Antibody Fv designs against a horn shark Ig heavy chain constant domain

The target was an Ig-like domain from the Ig heavy chain C region of Heterodontus francisci.

Target sequence: PAIKLLPPSIEQVLLEATVTLTCVVSNAPYGVNVSWTQEQKPLKSEIAVQPGEDPDSVISTVDISTQAWLSEAVFYCVVSHQDLPTPLRDSIH

Starting Fv, numbered sequentially along each chain: VH: QVQLQESGPGLVKPSETLSLTCAVSGYSISSFLLVGWIRQPPGKGLEWIGSIFYSGRTLYNPSLKSRVTISVDTSKNQFSLKLSSVTAADTAVYYCAGVPLDSIHFENWGQGTLVTVSS VL: QSVLTQPPSVSAAPGQKVTISCSGSSSNIGSFGVSWYQQLPGTAPKLLIYDNSNRPSGIPDRFSGSKSGTSATLGITGLQTGDEADYYCGTLEYGNGWVFGGGTKLEIK

Predicted starting complex, target first:
Amino acid sequence: PAIKLLPPSIEQVLLEATVTLTCVVSNAPYGVNVSWTQEQKPLKSEIAVQPGEDPDSVISTVDISTQAWLSEAVFYCVVSHQDLPTPLRDSIH
Amino acid sequence: QVQLQESGPGLVKPSETLSLTCAVSGYSISSFLLVGWIRQPPGKGLEWIGSIFYSGRTLYNPSLKSRVTISVDTSKNQFSLKLSSVTAADTAVYYCAGVPLDSIHFENWGQGTLVTVSS
Amino acid sequence: QSVLTQPPSVSAAPGQKVTISCSGSSSNIGSFGVSWYQQLPGTAPKLLIYDNSNRPSGIPDRFSGSKSGTSATLGITGLQTGDEADYYCGTLEYGNGWVFGGGTKLEIK
């Protein structure tokens, strides 16, 4: 499996008080856990069940304040599953 | 390939509404992230007026917001500007422009049209 | 009253190089990519640089851009008389939309 963390749309950044980050997990095994952090602060953890655009992909999303996104904070998406020897990890600034 | 062309009256009387249309050719207007209007008073710099996103939502320059309306007619592949209650300070070259998907930068510009506000 | 500050003018001889600065803040240049536009006399602005340092197709590599912190720089080398123009920086500013510098007139001797 592979991981990709997507930024919010520019429309959201300009027009909304909250923005959405998207973590795409390709070739995901059933029941992957997706954990989100801002720097070291936990934001969200869930079993990803929402299908992505590609076959065998799933997504997880998290909503954060637009002010937090425009700060210099780093956001992380961490994907774990018992079939993965180490968690997958991606970050976005 | 992509072309934008402004049209509308070149002379507008004070207190009336400035109304311009931008025709887009060679590209669907709904394939831009957003389109918008930028103006330039003679001999001066560029001022963003406002934009409309492909979603139909608008964002306007705060200094002009109360007087600006931007709209899209997708069936004609056109978008428009209305600026109400004009004064001589609104005399400028008006440019229409577009921002492609995956960008924040105005890449496609029209030629500009001078609008003079005078009695 | 431009949100982004540029020098009003720069000048140089053909073949030389110049840089044009653009100063902003954390809410604009510090948060968003910077574009640079060339406006030849009597014409519309033309995108030279986007996202700080990228050139659109057709823009020669003697035009370059960079950003450090809340400042951006346009560099032009091998100056030609056809480079005589006004140059504008632009970017987004949270809460205000698109903002531009006041423009820099490049004069070629």
């Amino acid at each position: 499996p592979a991981i990709k963390l997507l930024p919010p749309s520019i429309e959201q950044v300009l027009l909304e008080a909250t923005v959405t980050l998207t973590c795409v997990v390709s070739n995901a095994p059933y029941g992957v856990n997706v954990s989100w952090t801002q720097e070291q602060k936990p934001l969200k953890s869930e079993i990803a069940v929402q299908p992505g655009e590609d076959p065998d992909s799933v997504i997880s999303t998290v909503d954060i304040s637009t002010q937090a996104w425009l700060s210099e904070a780093v956001f992380y998406c961490v994907v774990s599953h018992q079939d993965l020897p180490t968690p997958l990890r991606d970050s976005i600034h | 390939q992509v072309q934008l062309q402004e049209s509308g009256p070149g002379l507008v009387k004070p207190s009336e509404t400035l109304s311009l249309t931008c025709a887009v050719s060679g590209y669907s207007i709904s394939s831009f992230l957003l389109v918008g209007w930028i103006r330039q008073p003679p001999g001066k710099g560029l001022e963003w007026i406002g934009s409309i996103f492909y979603s139909g939502r608008t964002l306007y320059n705060p200094s002009l917001k109360s007087r600006v309306t931007i709209s899209v007619d997708t069936s004609k592949n056109q978008f428009s500007l209305k600026l109400s209650s004009v004064t001589a300070a609104d005399t400028a070259v008006y440019y229409c422009a577009g921002v492609p998907l995956d960008s924040i930068h105005f890449e496609n510009w029209g030629q500009g049209t001078l609008v003079t506000v005078s009695s | 009253q431009s949100v982004l500050t540029q020098p009003p003018s720069v000048s140089a001889a053909p073949g030389q190089k110049v840089t044009i600065s653009c100063s902003g803040s954390s809410s604009n240049i510090g948060s968003f990519g910077v574009s640079w536009y060339q406006q030849l006399p009597g014409t519309a602005p033309k995108l030279l640089i986007y996202d700080n340092s990228n050139r659109p197709s057709g823009i020669p590599d003697r035009f370059s851009g960079s950003k450090s912190g809340t400042s951006a720089t346009l560099g032009i080398t091998g100056l030609q008389t056809g480079d005589e123009a006004d140059y504008y920086c632009g970017t987004l500013e949270y809460g205000n939309g698109w903002v531009f510098g006041g423009g820099t007139k490049l004069e070629i001797k």

All structures and binding effects here came from computation, and none was measured.

Trial 1 made VH R57->K/L59->I, and the variant's predicted affinity came out behind that of the starting design, the first reference. Both positions lay in CDR-H2. VH R57 had rested against target L15 and formed a salt bridge with target E16, while VH L59 also touched L15. Lysine and isoleucine kept all of this, so the contacts did not explain the loss, and neither edit could be singled out.

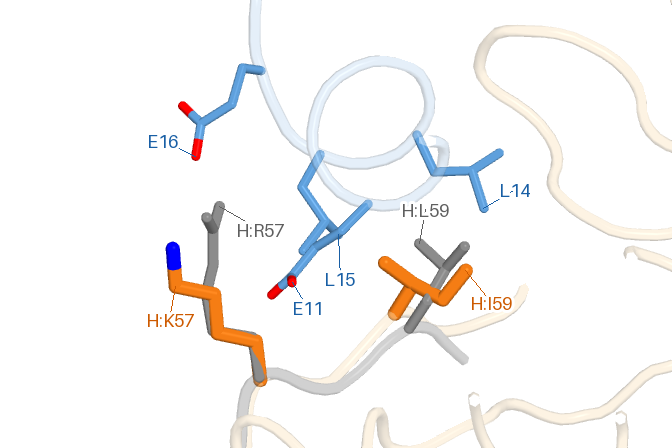
VH R57->K/L59->I near target E11, L14, L15 and E16, with old side chains in gray, new ones in orange and target residues in blue. Here and below, any dashes link polar atoms that lie close in one sampled model; a bond that most other predictions lack is treated as absent in the text.

Trial 2 swapped in VH I104->K, and the Fv ended up a weaker predicted binder than the reference. In CDR-H3, the isoleucine had lain against target I10, a hydrophobic helix residue. With lysine, the complex could not be modelled reliably. A long, positively charged side chain may have been a poor fit beside I10, but there were no dependable new contacts to check this against.

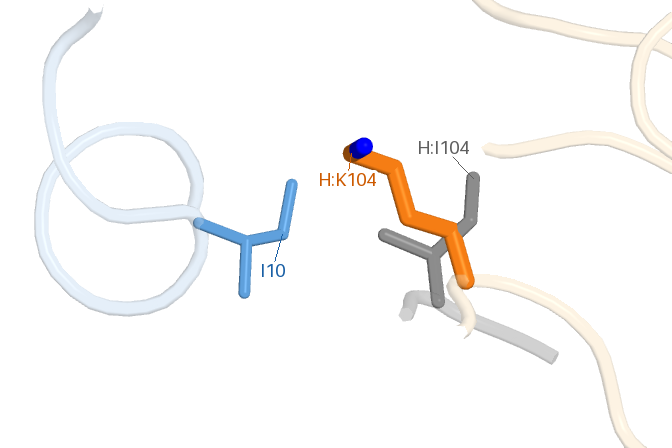
VH I104->K with target I10.

In trial 3, computed affinity following VH F53->Y/S55->E turned out far lower. In the reference, the CDR-H2 ring of VH F53 sat against target E11, L14 and L15, and VH S55 hydrogen-bonded to E11. The variant had no trustworthy binding position. Glutamate may have been repelled by E11, and the tyrosine hydroxyl may have been hard to accommodate near the leucines, but the trial did not separate these possibilities.

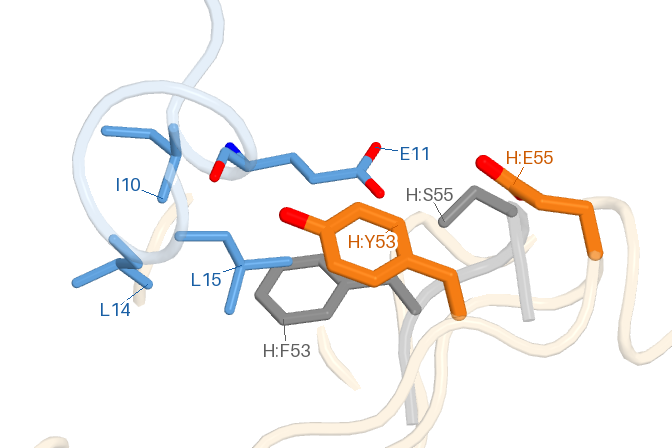
VH F53->Y/S55->E laid onto the reference pose, with target I10, E11, L14 and L15.

For trial 4, the model suggested that VH F53->V/VL Y94->D left affinity much lower than before. This removed the ring facing target E11, L14 and L15 together with the CDR-L3 ring lying against target T66 and L70. Again no arrangement of the complex was convincing. Valine covers less surface than phenylalanine, and aspartate is a poor partner for leucine, so either edit could have contributed.

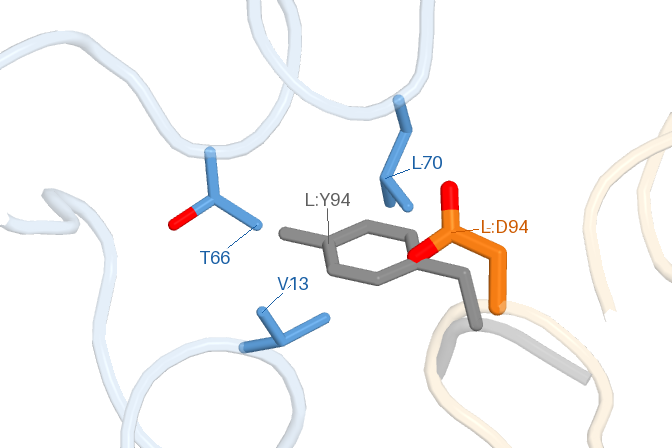
VL Y94->D laid onto the reference pose, with target V13, T66 and L70.

In trial 5, VH L33->E presumably made the Fv superior to the reference at binding the target. The CDR-H1 leucine had only grazed target I10, whereas the glutamate settled against it. Although its tip is charged, glutamate has a nonpolar stem that can lie along a hydrophobic side chain, which may account for the gain. This variant became the reference.

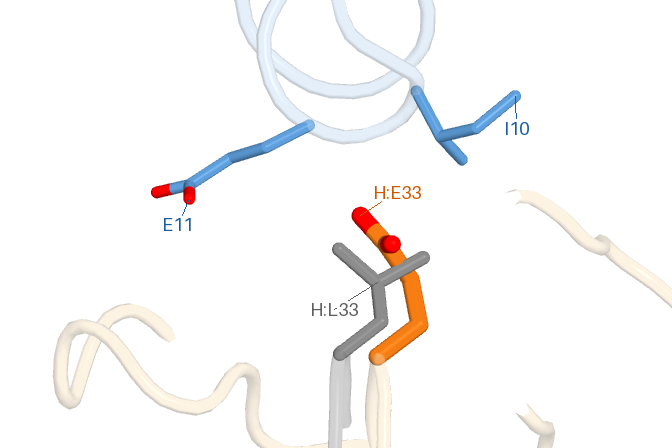
VH L33->E with target I10 and E11.

Trial 6 introduced VL S31->R, which likely tied with the reference on binding. The serine in CDR-L1 had scarcely reached target L70, and the longer arginine made fuller contact with it. Meanwhile VL Y94 lost a contact with target Q67, so gain and loss may have cancelled. The reference was unchanged.

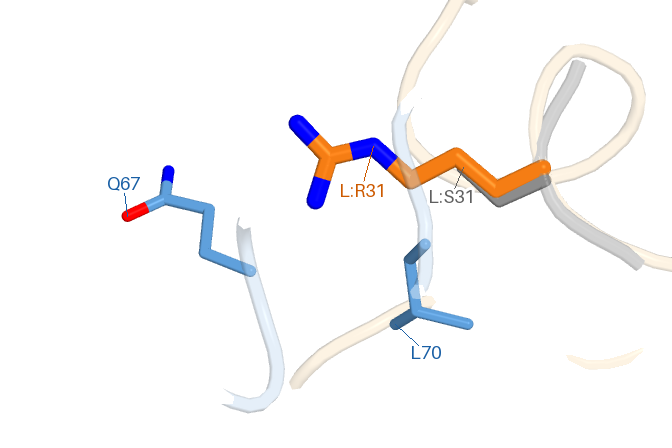
VL S31->R with target Q67 and L70.

Trial 7 combined VH S55->R/VL L92->V, and its predicted affinity came out ahead of the reference. At VH 55, the hydrogen bond to target E11 gave way to a salt bridge, with the arginine also lying against that glutamate. In CDR-L3, the smaller valine kept the leucine's contact with target L14. CDR-L1 gained contacts too, VL S31 with target L70 and VL F32 with target V13 and L14. Charge pairing and a closer VL fit were both plausible causes, and both edits were carried into the new reference.

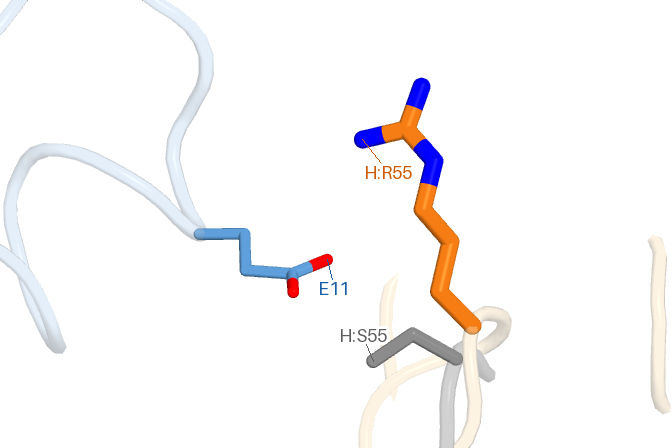
VH S55->R with target E11.

Trial 8 swapped in VH I104->D/VL S31->R, and the Fv ended up a stronger predicted binder. The aspartate stayed against target I10, as the isoleucine had. VL R31 kept the serine's contact with target L70 and added hydrogen bonds to the backbone of target W69 and H93. Elsewhere, VH R57 gained a salt bridge with target E11, although VH E33 now sat close to that like charge. VH F53 and VL F32 lost touch with target L14, and VL Y94 with target T66.

The backbone bonds were an appealing explanation, but VL S31->R alone had tied on an earlier reference and VH I104->D was never tried alone, so neither could take the credit. Set beside trial 2, the result suggested that VH 104 could accept a charge, with length or sign perhaps deciding which. This variant became the reference.

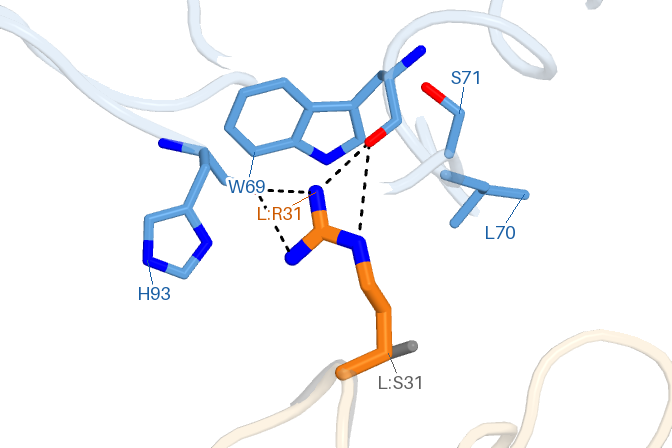
VL S31->R, with the old binder laid onto the new pose, near target W69, L70, S71 and H93.

In trial 9, predicted affinity following VH F53->Y/VL F32->Q turned out much lower. In the reference, VH F53 covered target I10, E11 and L15, and VL F32 covered target I10 and V13. The variant could not be placed on the target with any certainty. Both edits brought polar groups to a largely hydrophobic helix face, a plausible cost, though their shares were unknown.

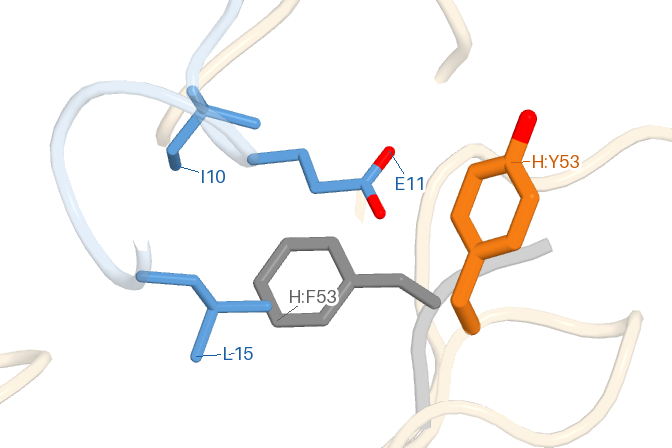
VH F53->Y with target I10, E11 and L15.

For trial 10, the model suggested that VH Y54->R/VL Y94->V left affinity about where it was. VH Y54 in CDR-H2 had only brushed target E11, and the arginine made no lasting contact with the target despite its complementary charge. Valine at VL 94 preserved the contact with target L70, hinting that a smaller hydrophobic group could serve there. VH E33 lost its contact with target I10. Neither edit was kept.

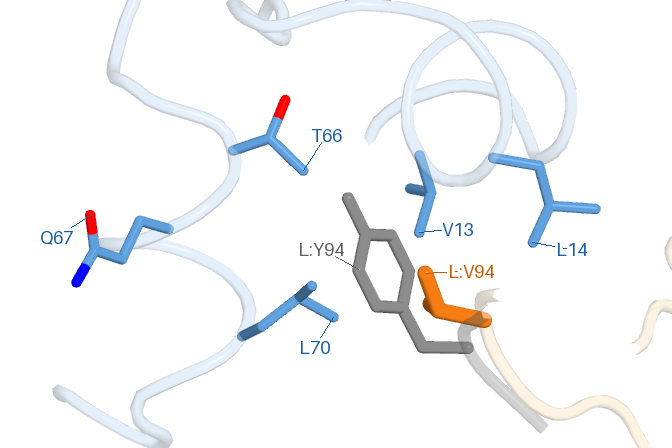
VL Y94->V with target V13, L14, T66, Q67 and L70.

In trial 11, VH F53->L presumably made the Fv far inferior to the reference at binding. The phenylalanine had spanned target I10, E11 and L15, and with leucine no reliable complex emerged. This edit stood alone, so the loss could be assigned to the position. Since leucine is also hydrophobic, the size and flat shape of the ring probably mattered. The paired valine and tyrosine variants were consistent with a need for phenylalanine in particular.

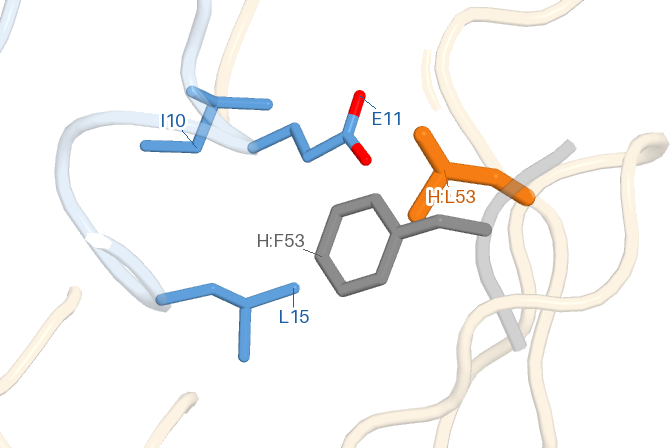
VH F53->L with target I10, E11 and L15.

Trial 12 made VH Y54->F, which likely tied with the reference on binding. Either ring made only glancing contact with target E11, so the hydroxyl seemed to contribute little. Together with trial 10, this marked VH 54 as peripheral, despite its place next to VH F53. The reference kept its tyrosine.

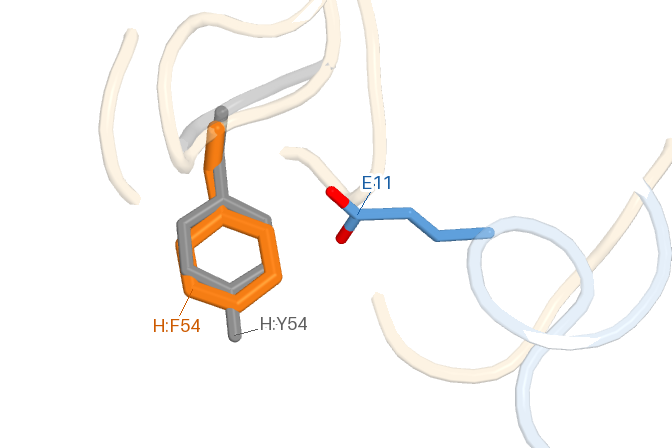
VH Y54->F with target E11.

Trial 13 combined VH R57->G/VL Y94->N, and its computed affinity came out behind the reference. VH R57 had lain along target E11, L15 and E16, forming salt bridges with the glutamates. Glycine lost those bridges and was left only faintly touching E11 and L15, while asparagine at VL 94 hardly reached target L70. New contacts from VH F53 to target L14 and from VH R55 to E11 apparently did not compensate. Lost charge pairing and lost hydrophobic contact could each have played a part.

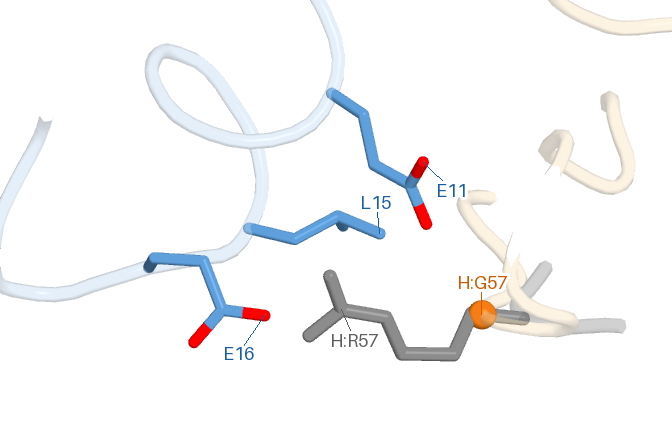
VH R57->G with target E11, L15 and E16.

Trial 14 swapped in VL F32->V, and the Fv ended up a weaker predicted binder. The ring had rested on target I10 and V13, whereas valine only skimmed I10. The neighboring VL R31 left target L70, gaining a contact with target H93 and a hydrogen bond to the backbone of target A73. Valine was probably too short to cover this hydrophobic patch.

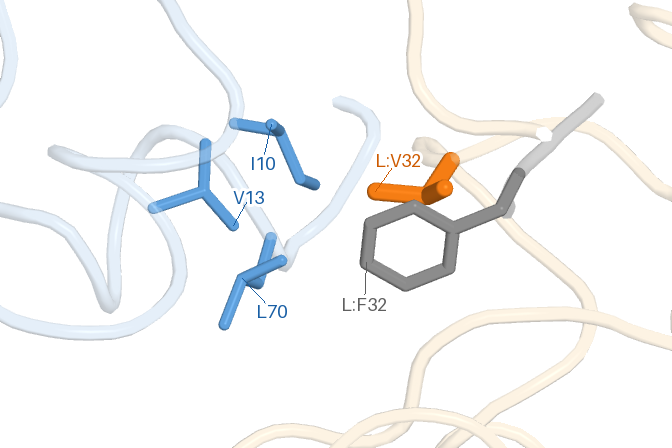
VL F32->V with target I10, V13 and L70.

In trial 15, modelled affinity following VL V92->W turned out lower. Tryptophan touched target I10 and L14 just as valine had, but VL W98 lost its contact with L14, and VH R57 no longer lay against target E11. The bulky ring may have disturbed the surrounding fit at a site that had accommodated leucine and valine.

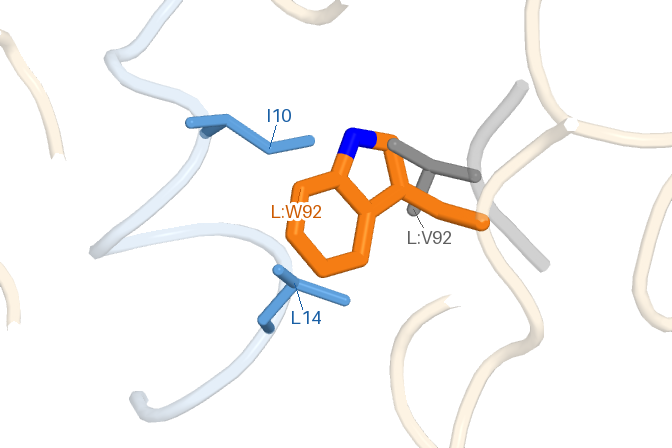
VL V92->W with target I10 and L14.

The best design overall was the trial 8 variant, carrying VH L33->E/S55->R/I104->D and VL S31->R/L92->V. It was predicted to bind far better than the starting Fv, with moderate confidence in the modelled interface.

Final sequence: VH: QVQLQESGPGLVKPSETLSLTCAVSGYSISSFELVGWIRQPPGKGLEWIGSIFYRGRTLYNPSLKSRVTISVDTSKNQFSLKLSSVTAADTAVYYCAGVPLDSDHFENWGQGTLVTVSS VL: QSVLTQPPSVSAAPGQKVTISCSGSSSNIGRFGVSWYQQLPGTAPKLLIYDNSNRPSGIPDRFSGSKSGTSATLGITGLQTGDEADYYCGTVEYGNGWVFGGGTKLEIK

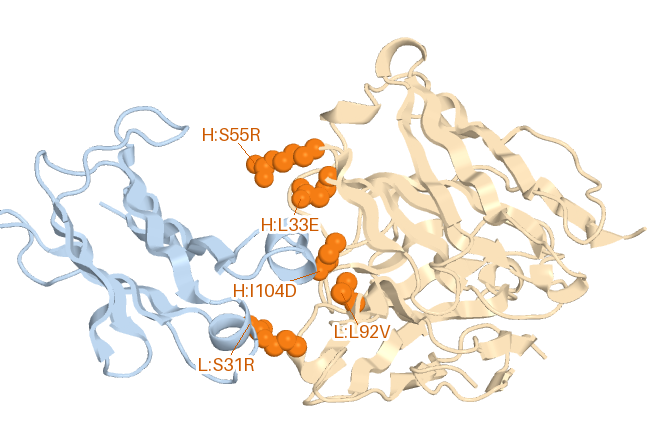
The whole final complex, with the target in pale blue, the Fv in pale orange and side chains that differ from the start as orange spheres.

Overall, the predictions favored hydrophobic cover for the target helix bearing I10, V13, L14 and L15. Phenylalanine at VH 53 was the clearest requirement, followed by phenylalanine at VL 32. A compact hydrophobic residue suited VL 92, with VL W98 and VH L59 also meeting target L14. Target L70 was served by tyrosine at VL 94, or apparently by valine.

Around this core, the predictions favored arginine at VH 57 to pair with target E11 and E16, and glutamate at VH 33 against target I10, despite the nearby E11. Arginine at VH 55 and VL 31 and aspartate at VH 104 were favored only in combinations, and the VH R55 salt bridge was not a steady feature of the final model. VH 54 appeared tolerant. The changes to avoid were replacing VH F53, shrinking VL F32, and putting tryptophan at VL 92 or lysine at VH 104. On the weaker evidence of paired edits, the predictions also disfavored glutamate at VH 55, lysine or glycine at VH 57, and small polar side chains at VL 94.